A proline in a loop of the target, a ChrR-like cupin domain-containing protein from unclassified Candidatus Rokubacteria, presents its ring to a cluster of aromatic side chains on the starting antibody Fv. All structures and outcomes here are computed, not measured, so read every effect on binding as a prediction.

Target sequence: MTDTPPSLFVDVAGRPWQERRPGIHWKVLWEEGDRRAVLMRYAPGAAIPRHRHLGDEQIFVLEGSVTDDTGTCTRGNYARRPPGCVHAVVSPGGALVLAIMTGGTEPVETVARDARHR

Starting Fv: VH: QVQLQESGPGLVKPSETLSLTCTVSGGSISDSFWSWIRQPPGKGLEWIGYIFFTPIPFYNPSLKSRVTISVDTAKNQFSLNLNSVTAADTAVYYCARLFLGGFLDPDDDDNKAVWGQGTPVTVSS VL: DIVMTQSPLSLPVTPGEPASMSCRSSQSLVLFDGINALDWYLQKPGQSPQLLIYLASNRYSGVSDRFSGSGSGTNFTLKISRVEAEDVGVYYCMQILDPQATFGPGTKVDIK

Structure prediction before any mutation:
Amino acid sequence: MTDTPPSLFVDVAGRPWQERRPGIHWKVLWEEGDRRAVLMRYAPGAAIPRHRHLGDEQIFVLEGSVTDDTGTCTRGNYARRPPGCVHAVVSPGGALVLAIMTGGTEPVETVARDARHR
Amino acid sequence: QVQLQESGPGLVKPSETLSLTCTVSGGSISDSFWSWIRQPPGKGLEWIGYIFFTPIPFYNPSLKSRVTISVDTAKNQFSLNLNSVTAADTAVYYCARLFLGGFLDPDDDDNKAVWGQGTPVTVSS
Amino acid sequence: DIVMTQSPLSLPVTPGEPASMSCRSSQSLVLFDGINALDWYLQKPGQSPQLLIYLASNRYSGVSDRFSGSGSGTNFTLKISRVEAEDVGVYYCMQILDPQATFGPGTKVDIK
Repeated sequence: MTDTPPSLFVDVAGRPWQERRPGIHWKVLWEEGDRRAVLMRYAPGAAIPRHRHLGDEQIFVLEGSVTDDTGTCTRGNYARRPPGCVHAVVSPGGALVLAIMTGGTEPVETVARDARHR
Repeated sequence: QVQLQESGPGLVKPSETLSLTCTVSGGSISDSFWSWIRQPPGKGLEWIGYIFFTPIPFYNPSLKSRVTISVDTAKNQFSLNLNSVTAADTAVYYCARLFLGGFLDPDDDDNKAVWGQGTPVTVSS
Repeated sequence: DIVMTQSPLSLPVTPGEPASMSCRSSQSLVLFDGINALDWYLQKPGQSPQLLIYLASNRYSGVSDRFSGSGSGTNFTLKISRVEAEDVGVYYCMQILDPQATFGPGTKVDIK
């Protein structure tokens, strides 16, 4: 009778916003070990610097859009960041995003892109 | 204080590529929206695109097939290439750093909106 | 694509009197927290554009308190409480909600 974990129901409105960086806030919906789900808010113009995903990240865009160097994910659409994915993310118009992730991320120094050695 | 200056040819032949450079002085290119805007004679402003440095470019859909914006950090410059020009591409071209992050301090030199003076470009034989 | 319109396209004004102009978007520019992704620019004769109002209602640094922005969703207004001769120029709204930006066609403000 106690061998199955119950469903988790979350009152999202009751969870506090936490600032993670300038212009970016999130609510942790649940967290178990290296896995979590968050509701992430991008103010217009907000960005996350270059980082590497150590595990999988799945996102669903509820409002607005987020863009990296390979594409844009708009309202009602899904994107997956597989382990090892390296990118920066920017949201010029702002966004509300559900993110489910494993393993977290690590920062990656921005590599100069000038043509000095060419 | 950051200043922006457009440079490039004032006259371009039809079907050729328009290449402009914006030189940034008084600061370094950073994570901001480094932008190109144009204004045809007697008409309104048209956004061409901007590049968020890391680099993530954004282009006007009507120009996307012909436009490339790039950054050269060694020269502290960003550039516009517009392919296959016609007379419709005749305009004054502005470079700018736009202020898009309302959560940022607008009085910080790293965030302030800055515009170049504009450079006229004519597409003509 | 988001289409921006402005009215009137030409606005003759009398110094000392108030002035008002409108901007409309084909889609709502309101974000989930009530922020509206719309900016206002002024281009004075012979000059580069300058930012006046950001996110619908915030005056940019150094902008006179005679300027105010309001509105939400698809309808936005820029007001000048007392017009001065230096206010002559073309006023553009710009949306920033789409990953691309879009300018409106402009409202040209001239002294009567």

That proline is Pro92. Antibody residues are marked HC (heavy chain) or LC (light chain) and numbered sequentially along each chain; unmarked residues belong to the target. Each variant is built on and compared with the current lead, initially the starting Fv.

What does LC p.Leu31Ile/p.Pro99Asp do to the starting design?

Prediction: Predicted binding is improved, and this variant becomes the current lead. In CDR-L3, LC Pro99 only grazes the target, whereas LC Asp99 packs on Pro92 and hydrogen bonds to Ser65 and the Gly93 backbone. In CDR-L1, LC Ile31 keeps the leucine's contact with Pro44. LC Phe32 gains Gly94 but loses its backbone hydrogen bond to Glu63, and LC Leu55 leaves Pro44. The new carboxylate's bonds are a plausible explanation, though neither replacement is tested alone.

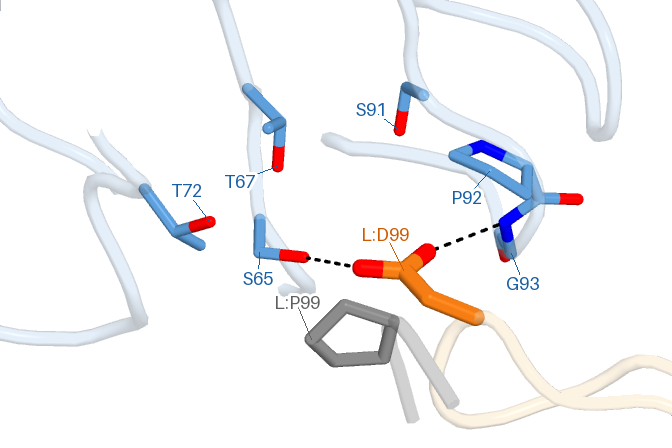
LC p.Pro99Asp, with the old side chain gray, the new one orange and target residues including Ser65, Pro92 and Gly93 blue. The close-ups each come from a single predicted structure, whose polar contacts are dashed; the discussion ignores those that don't recur across predictions.

How does CDR-H2 respond to HC p.Thr54Val/p.Pro55Ser?

Prediction: Predicted binding is essentially unchanged, and the current lead stays. HC Val54 loses the threonine's packing on Ala88, while HC Ser55 brushes Asp69 just as the proline does. This edge of the interface seems to contribute little.

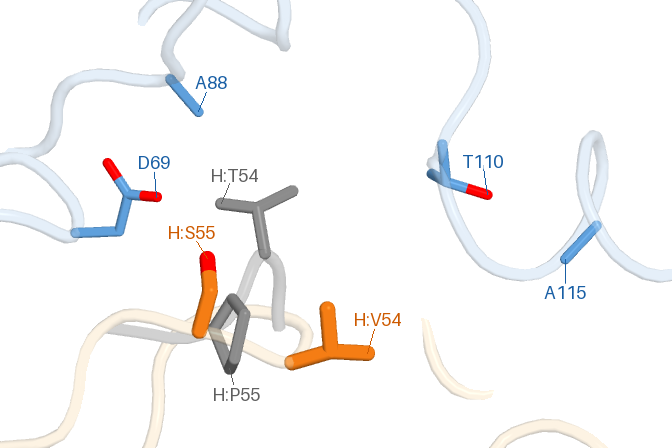
HC p.Thr54Val/p.Pro55Ser near Asp69 and Ala88.

What follows from HC p.Ser30Gly/p.Thr54Val?

Prediction: The variant is level with the current lead in silico and is not kept. HC position 30, in CDR-H1, has no lasting target contact with either residue. HC Val54 packs on Ala88 this time, as suits a side chain shaped like threonine.

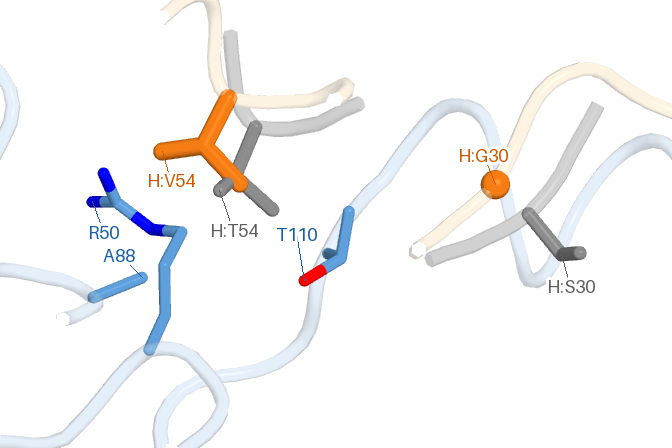
HC p.Ser30Gly/p.Thr54Val with Arg50, Ala88 and Thr110.

How does HC p.Phe33Glu/p.Phe103Met compare?

Prediction: Predicted binding is far weaker, so the current lead stands. HC Phe33 in CDR-H1 covers Gly45, Val90 and Pro92, and glutamate holds none of them. HC Phe103 in CDR-H3 spans Pro22, Gly23, Ala43, Gly45 and Ala46, while methionine merely skims Ala43. The pose shifts, HC Ile56 leaves Thr67, and new packing by HC Phe52 and HC Leu104 does not compensate. A carboxylate probably suits the nonpolar patch poorly, but the two replacements cannot be weighed separately.

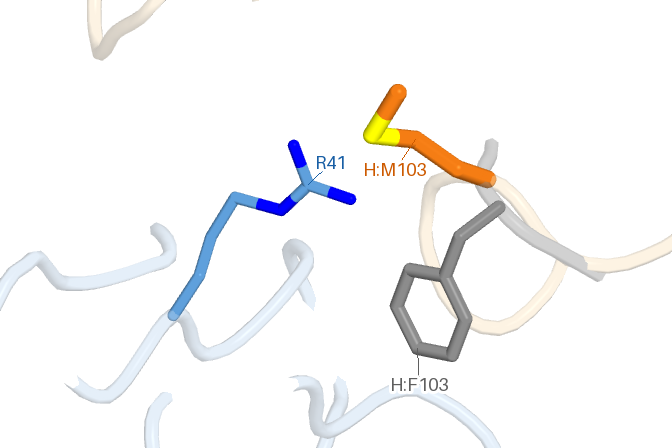
HC p.Phe103Met with Arg41, the old binder laid onto the new pose.

What is the effect of HC p.Thr54Val/LC p.Asp33Glu?

Prediction: The variant underperforms in silico and is set aside. HC Val54 retains Ala88, but the salt bridge from LC Asp33 in CDR-L1 to Arg41, on a target strand, disappears. Since the valine appears harmless in earlier variants, the glutamate is the likelier cause. It has the same charge, but its extra methylene may misplace the carboxylate.

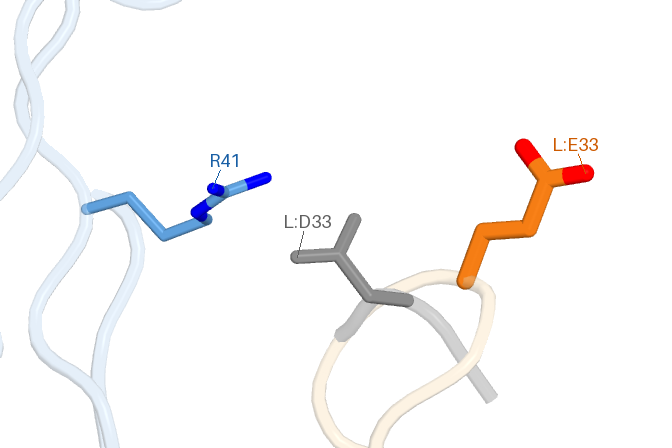
LC p.Asp33Glu and Arg41.

Where does HC p.Phe103Ala/LC p.Ala37Leu leave the design?

Prediction: Predicted binding is stronger, making this the current lead. HC Ala103 gives up most of the ring's contacts but keeps Ala46 and forms a backbone-to-backbone hydrogen bond with Pro44. In CDR-L1, LC Leu37 reaches Pro44 and Gly93, where alanine has no stable contact. As the pose shifts, HC Leu100 meets Pro92, LC Ile35 meets Pro44, and LC Phe32 regains its bond to Glu63. Removing bulk on one chain and adding it on the other may seat the Pro44 loop better, though the credit belongs to the pair.

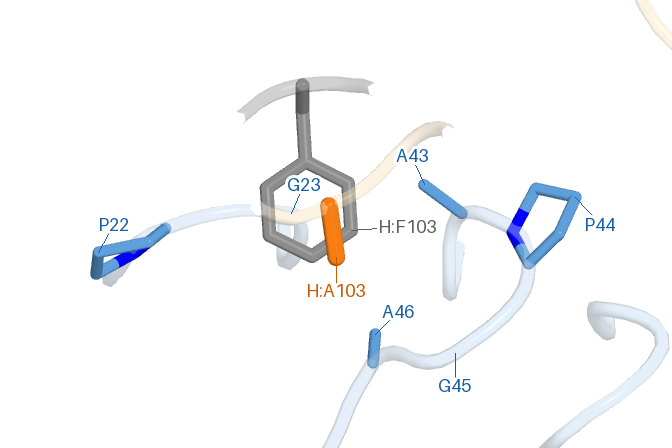
HC p.Phe103Ala with Pro22, Gly23 and the stretch from Ala43 to Ala46.

What happens with LC p.Asp33Gly/p.Asp99His?

Prediction: Predicted binding is greatly reduced, and the current lead is retained. LC Gly33 has no side chain to pack against Arg41 or pair with its charge. LC His99 still rests on Pro92 but lacks the hydrogen bonds to Ser65 and Gly93. Both carboxylates lose their partners together, which probably accounts for the size of the drop.

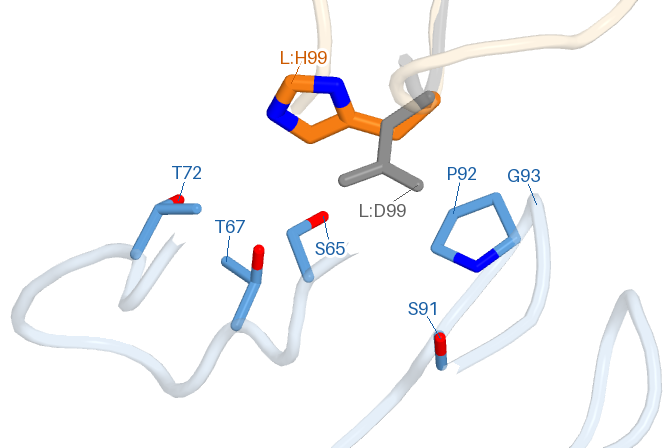
LC p.Asp99His among Ser65, Thr67, Pro92 and Gly93.

How does HC p.Leu100Phe/LC p.Val30Thr fare?

Prediction: The score is about the same, so neither replacement is carried forward. In CDR-H3, HC Phe100 keeps Pro92 and adds Gly45, which HC Ala103 now also touches. LC Thr30 in CDR-L1 loses the valine's faint contact with Glu63. Extra packing need not bring a net predicted gain.

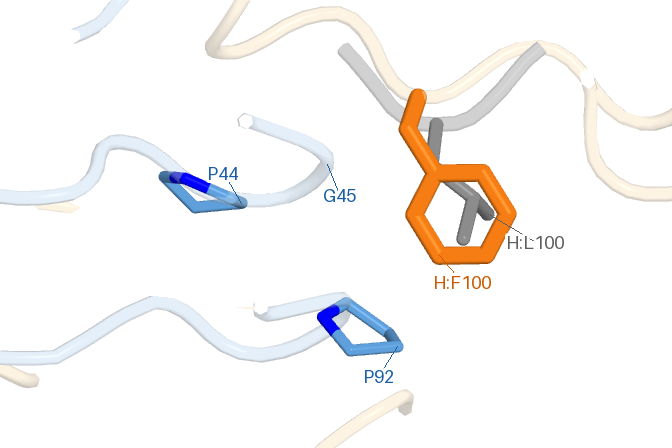
HC p.Leu100Phe beside Pro44, Gly45 and Pro92.

What comes of HC p.Ser32Asn/p.Thr54Val?

Prediction: Predicted binding is effectively unchanged, as is the current lead. Neither serine nor asparagine at HC position 32, in CDR-H1, engages the target consistently, and HC Val54 preserves the Ala88 contact. HC Phe53 picks up Thr110 without evident benefit.

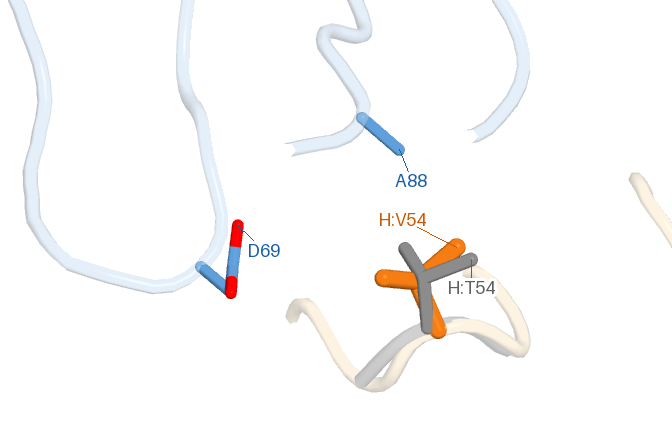
HC p.Thr54Val with Asp69 and Ala88.

How does HC p.Ser30Gly/p.Leu100Phe perform?

Prediction: It roughly ties in silico, and the current lead remains. HC Gly30, like serine, stays clear of the target. HC Phe100 again covers Gly45 as well as Pro92, and HC Ala103 again reaches Gly45. Similar results with different partner replacements suggest that leucine and phenylalanine serve equally well here.

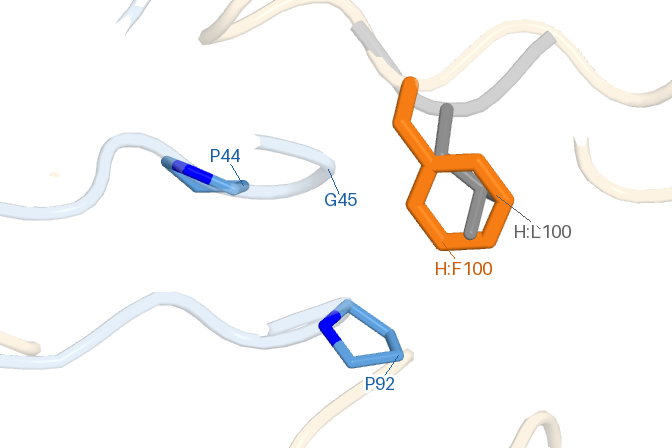
HC p.Leu100Phe next to Pro44, Gly45 and Pro92.

What does HC p.Thr54Val/p.Pro55Ser do on the current lead, which now carries HC Ala103 and LC Leu37?

Prediction: Predicted binding again shows no clear change, and the pair is not adopted. The pose shifts, with HC Val54 moving from Ala88 to Asp114 and HC Ile56 taking up Ala88. HC Ser55 still only grazes Asp69. This rim can apparently trade partners at little cost.

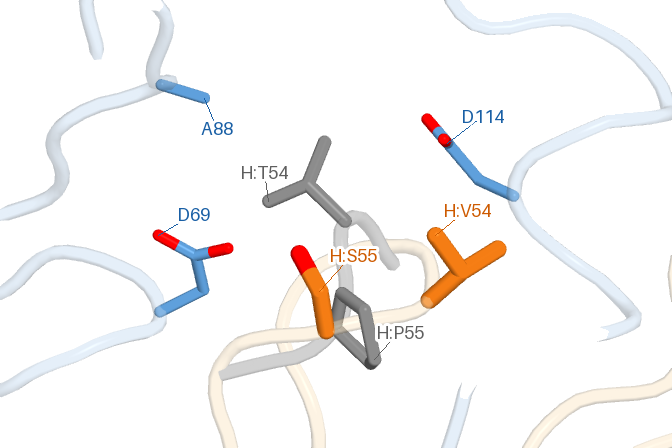
HC p.Thr54Val/p.Pro55Ser with Asp69, Ala88 and Asp114.

What is the outcome of HC p.Ser30Gly/p.Leu104Ser?

Prediction: The variant is comparable by the score and does not displace the current lead. Neither position holds the target before or after, which may be why CDR-H3 tolerates a small polar side chain in place of HC Leu104. HC Gly102 gains a backbone-to-backbone hydrogen bond with Pro44, to no net effect.

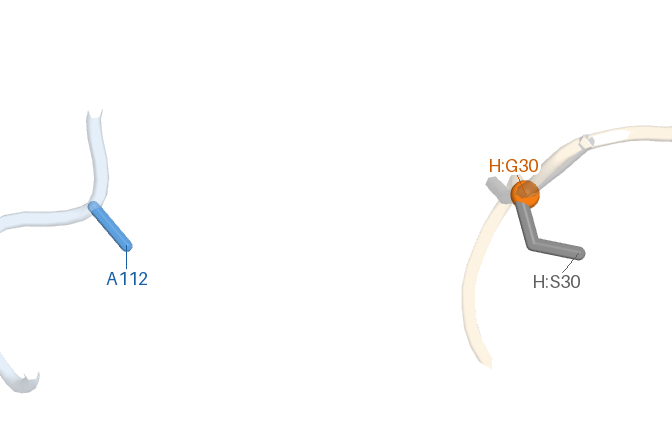
HC p.Ser30Gly with Ala112.

How does the interface take HC p.Ser28Leu/LC p.Asp33Val?

Prediction: Predicted binding is weaker, and the variant is dropped. HC position 28, in CDR-H1, remains out of contact. LC Val33 hardly reaches Arg41 and cannot form a salt bridge. With the glutamate and glycine variants, this suggests that Arg41 needs both the charge and the short reach of aspartate.

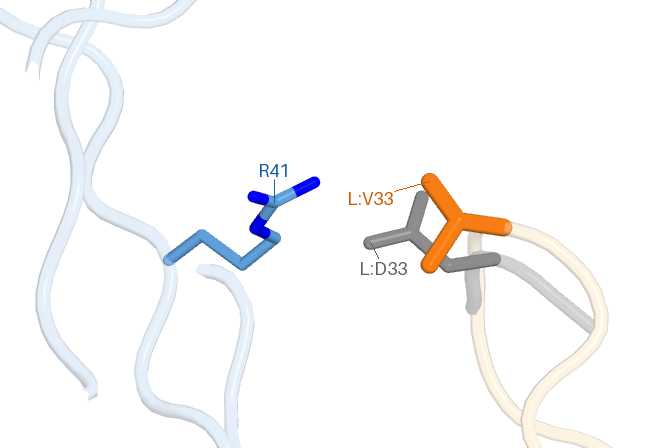
LC p.Asp33Val and Arg41.

What results from HC p.Phe52Asp/LC p.Phe32Val?

Prediction: The variant is far inferior by the score, leaving the current lead in place. HC Phe52 in CDR-H2 lies on Ala47 and Val90. LC Phe32 in CDR-L1 packs against Arg41, Glu63, Gly94, Ala95 and Leu96, with a backbone hydrogen bond to Glu63. Neither new residue keeps a stable contact, and the antibody adopts a different pose. Aspartate is probably too polar for its patch and valine too short for its own, though their shares of the loss are unknown.

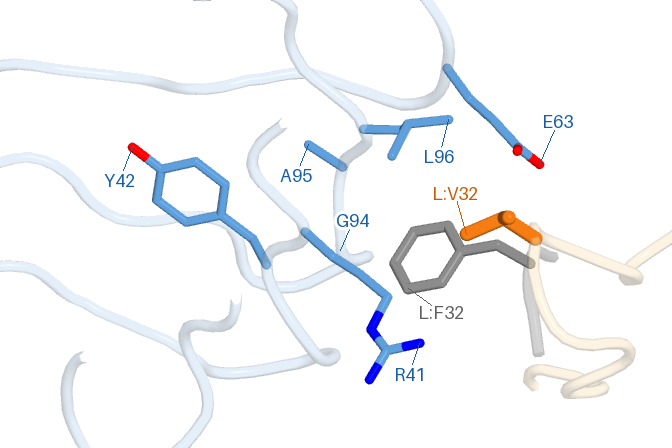
LC p.Phe32Val with Arg41, Glu63, Gly94, Ala95 and Leu96.

What difference does HC p.Phe33Trp/p.Phe58Ser make?

Prediction: It underperforms by a wide margin in silico, and the current lead holds. HC Trp33 keeps the contacts with Gly45, Val90 and Pro92, but HC Ser58 in CDR-H2 loses the ring's packing on Thr67, Val90 and Pro92. The pose shifts, bringing HC Ile56 to Ala88 and LC Leu55 to Pro44. Uncovering nonpolar surface is the likelier cause, although tryptophan's bulk could contribute.

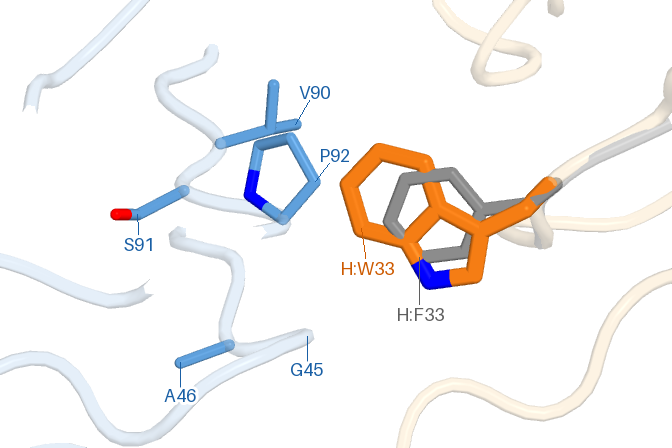
HC p.Phe33Trp with Gly45, Val90 and Pro92.

How does HC p.Ser30Tyr/p.Gly101Pro rank?

Prediction: Predicted binding is about unchanged, so the current lead is kept. HC Tyr30 just brushes Ala112 and Ala115, and HC Pro101 in CDR-H3 skims Pro44 as glycine does. HC Leu100 gains Gly45 and HC Gly102 forms a backbone hydrogen bond with Pro44, while HC Ala103 loses Ala46. These small changes may cancel.

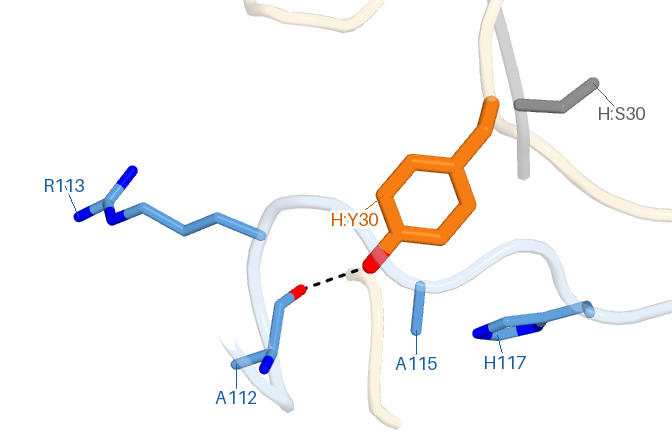
HC p.Ser30Tyr near Ala112, Arg113, Ala115 and His117.

The best design overall carries HC p.Phe103Ala and LC p.Leu31Ile/p.Ala37Leu/p.Pro99Asp. Its predicted binding is far stronger than that of the starting Fv, and its interface is modelled with confidence.

Final Fv: VH: QVQLQESGPGLVKPSETLSLTCTVSGGSISDSFWSWIRQPPGKGLEWIGYIFFTPIPFYNPSLKSRVTISVDTAKNQFSLNLNSVTAADTAVYYCARLFLGGALDPDDDDNKAVWGQGTPVTVSS VL: DIVMTQSPLSLPVTPGEPASMSCRSSQSLVIFDGINLLDWYLQKPGQSPQLLIYLASNRYSGVSDRFSGSGSGTNFTLKISRVEAEDVGVYYCMQILDDQATFGPGTKVDIK

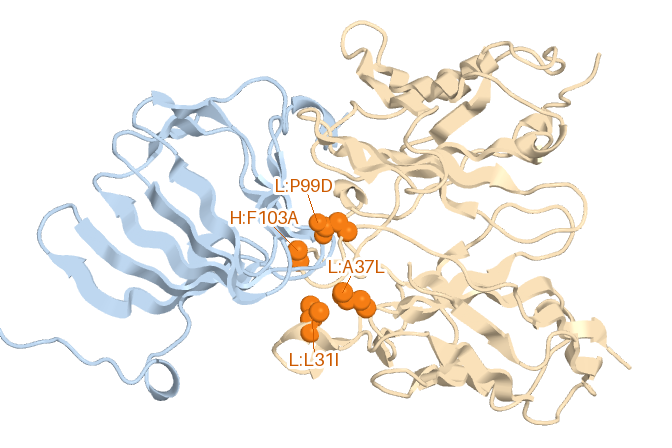
The whole final complex, with the target pale blue, the antibody pale orange and side chains that differ from the start as orange spheres.

For this target, the predictions favor aromatic cover over the nonpolar surface around Val90 and Pro92, supplied by HC Phe33, HC Tyr50, HC Phe52 and HC Phe58, with HC Ile56 and HC Leu100 alongside. LC Phe32 provides another ring against Arg41, Ala95 and Leu96. They also favor two short carboxylates, LC Asp33 for Arg41 and LC Asp99 for Ser65 and the Gly93 backbone. Around Pro44, the preferred combination is a small HC Ala103, whose backbone bonds to the loop, with a larger hydrophobic LC Leu37.

The predictions argue against charged or small polar side chains at HC positions 33, 52 and 58, against shrinking LC Phe32, and against replacing either aspartate, even with glutamate at LC position 33. Each of these warnings rests on paired replacements. HC positions 30, 32, 54, 55, 100, 101 and 104 tolerate the replacements tried but show no clear predicted gain from them.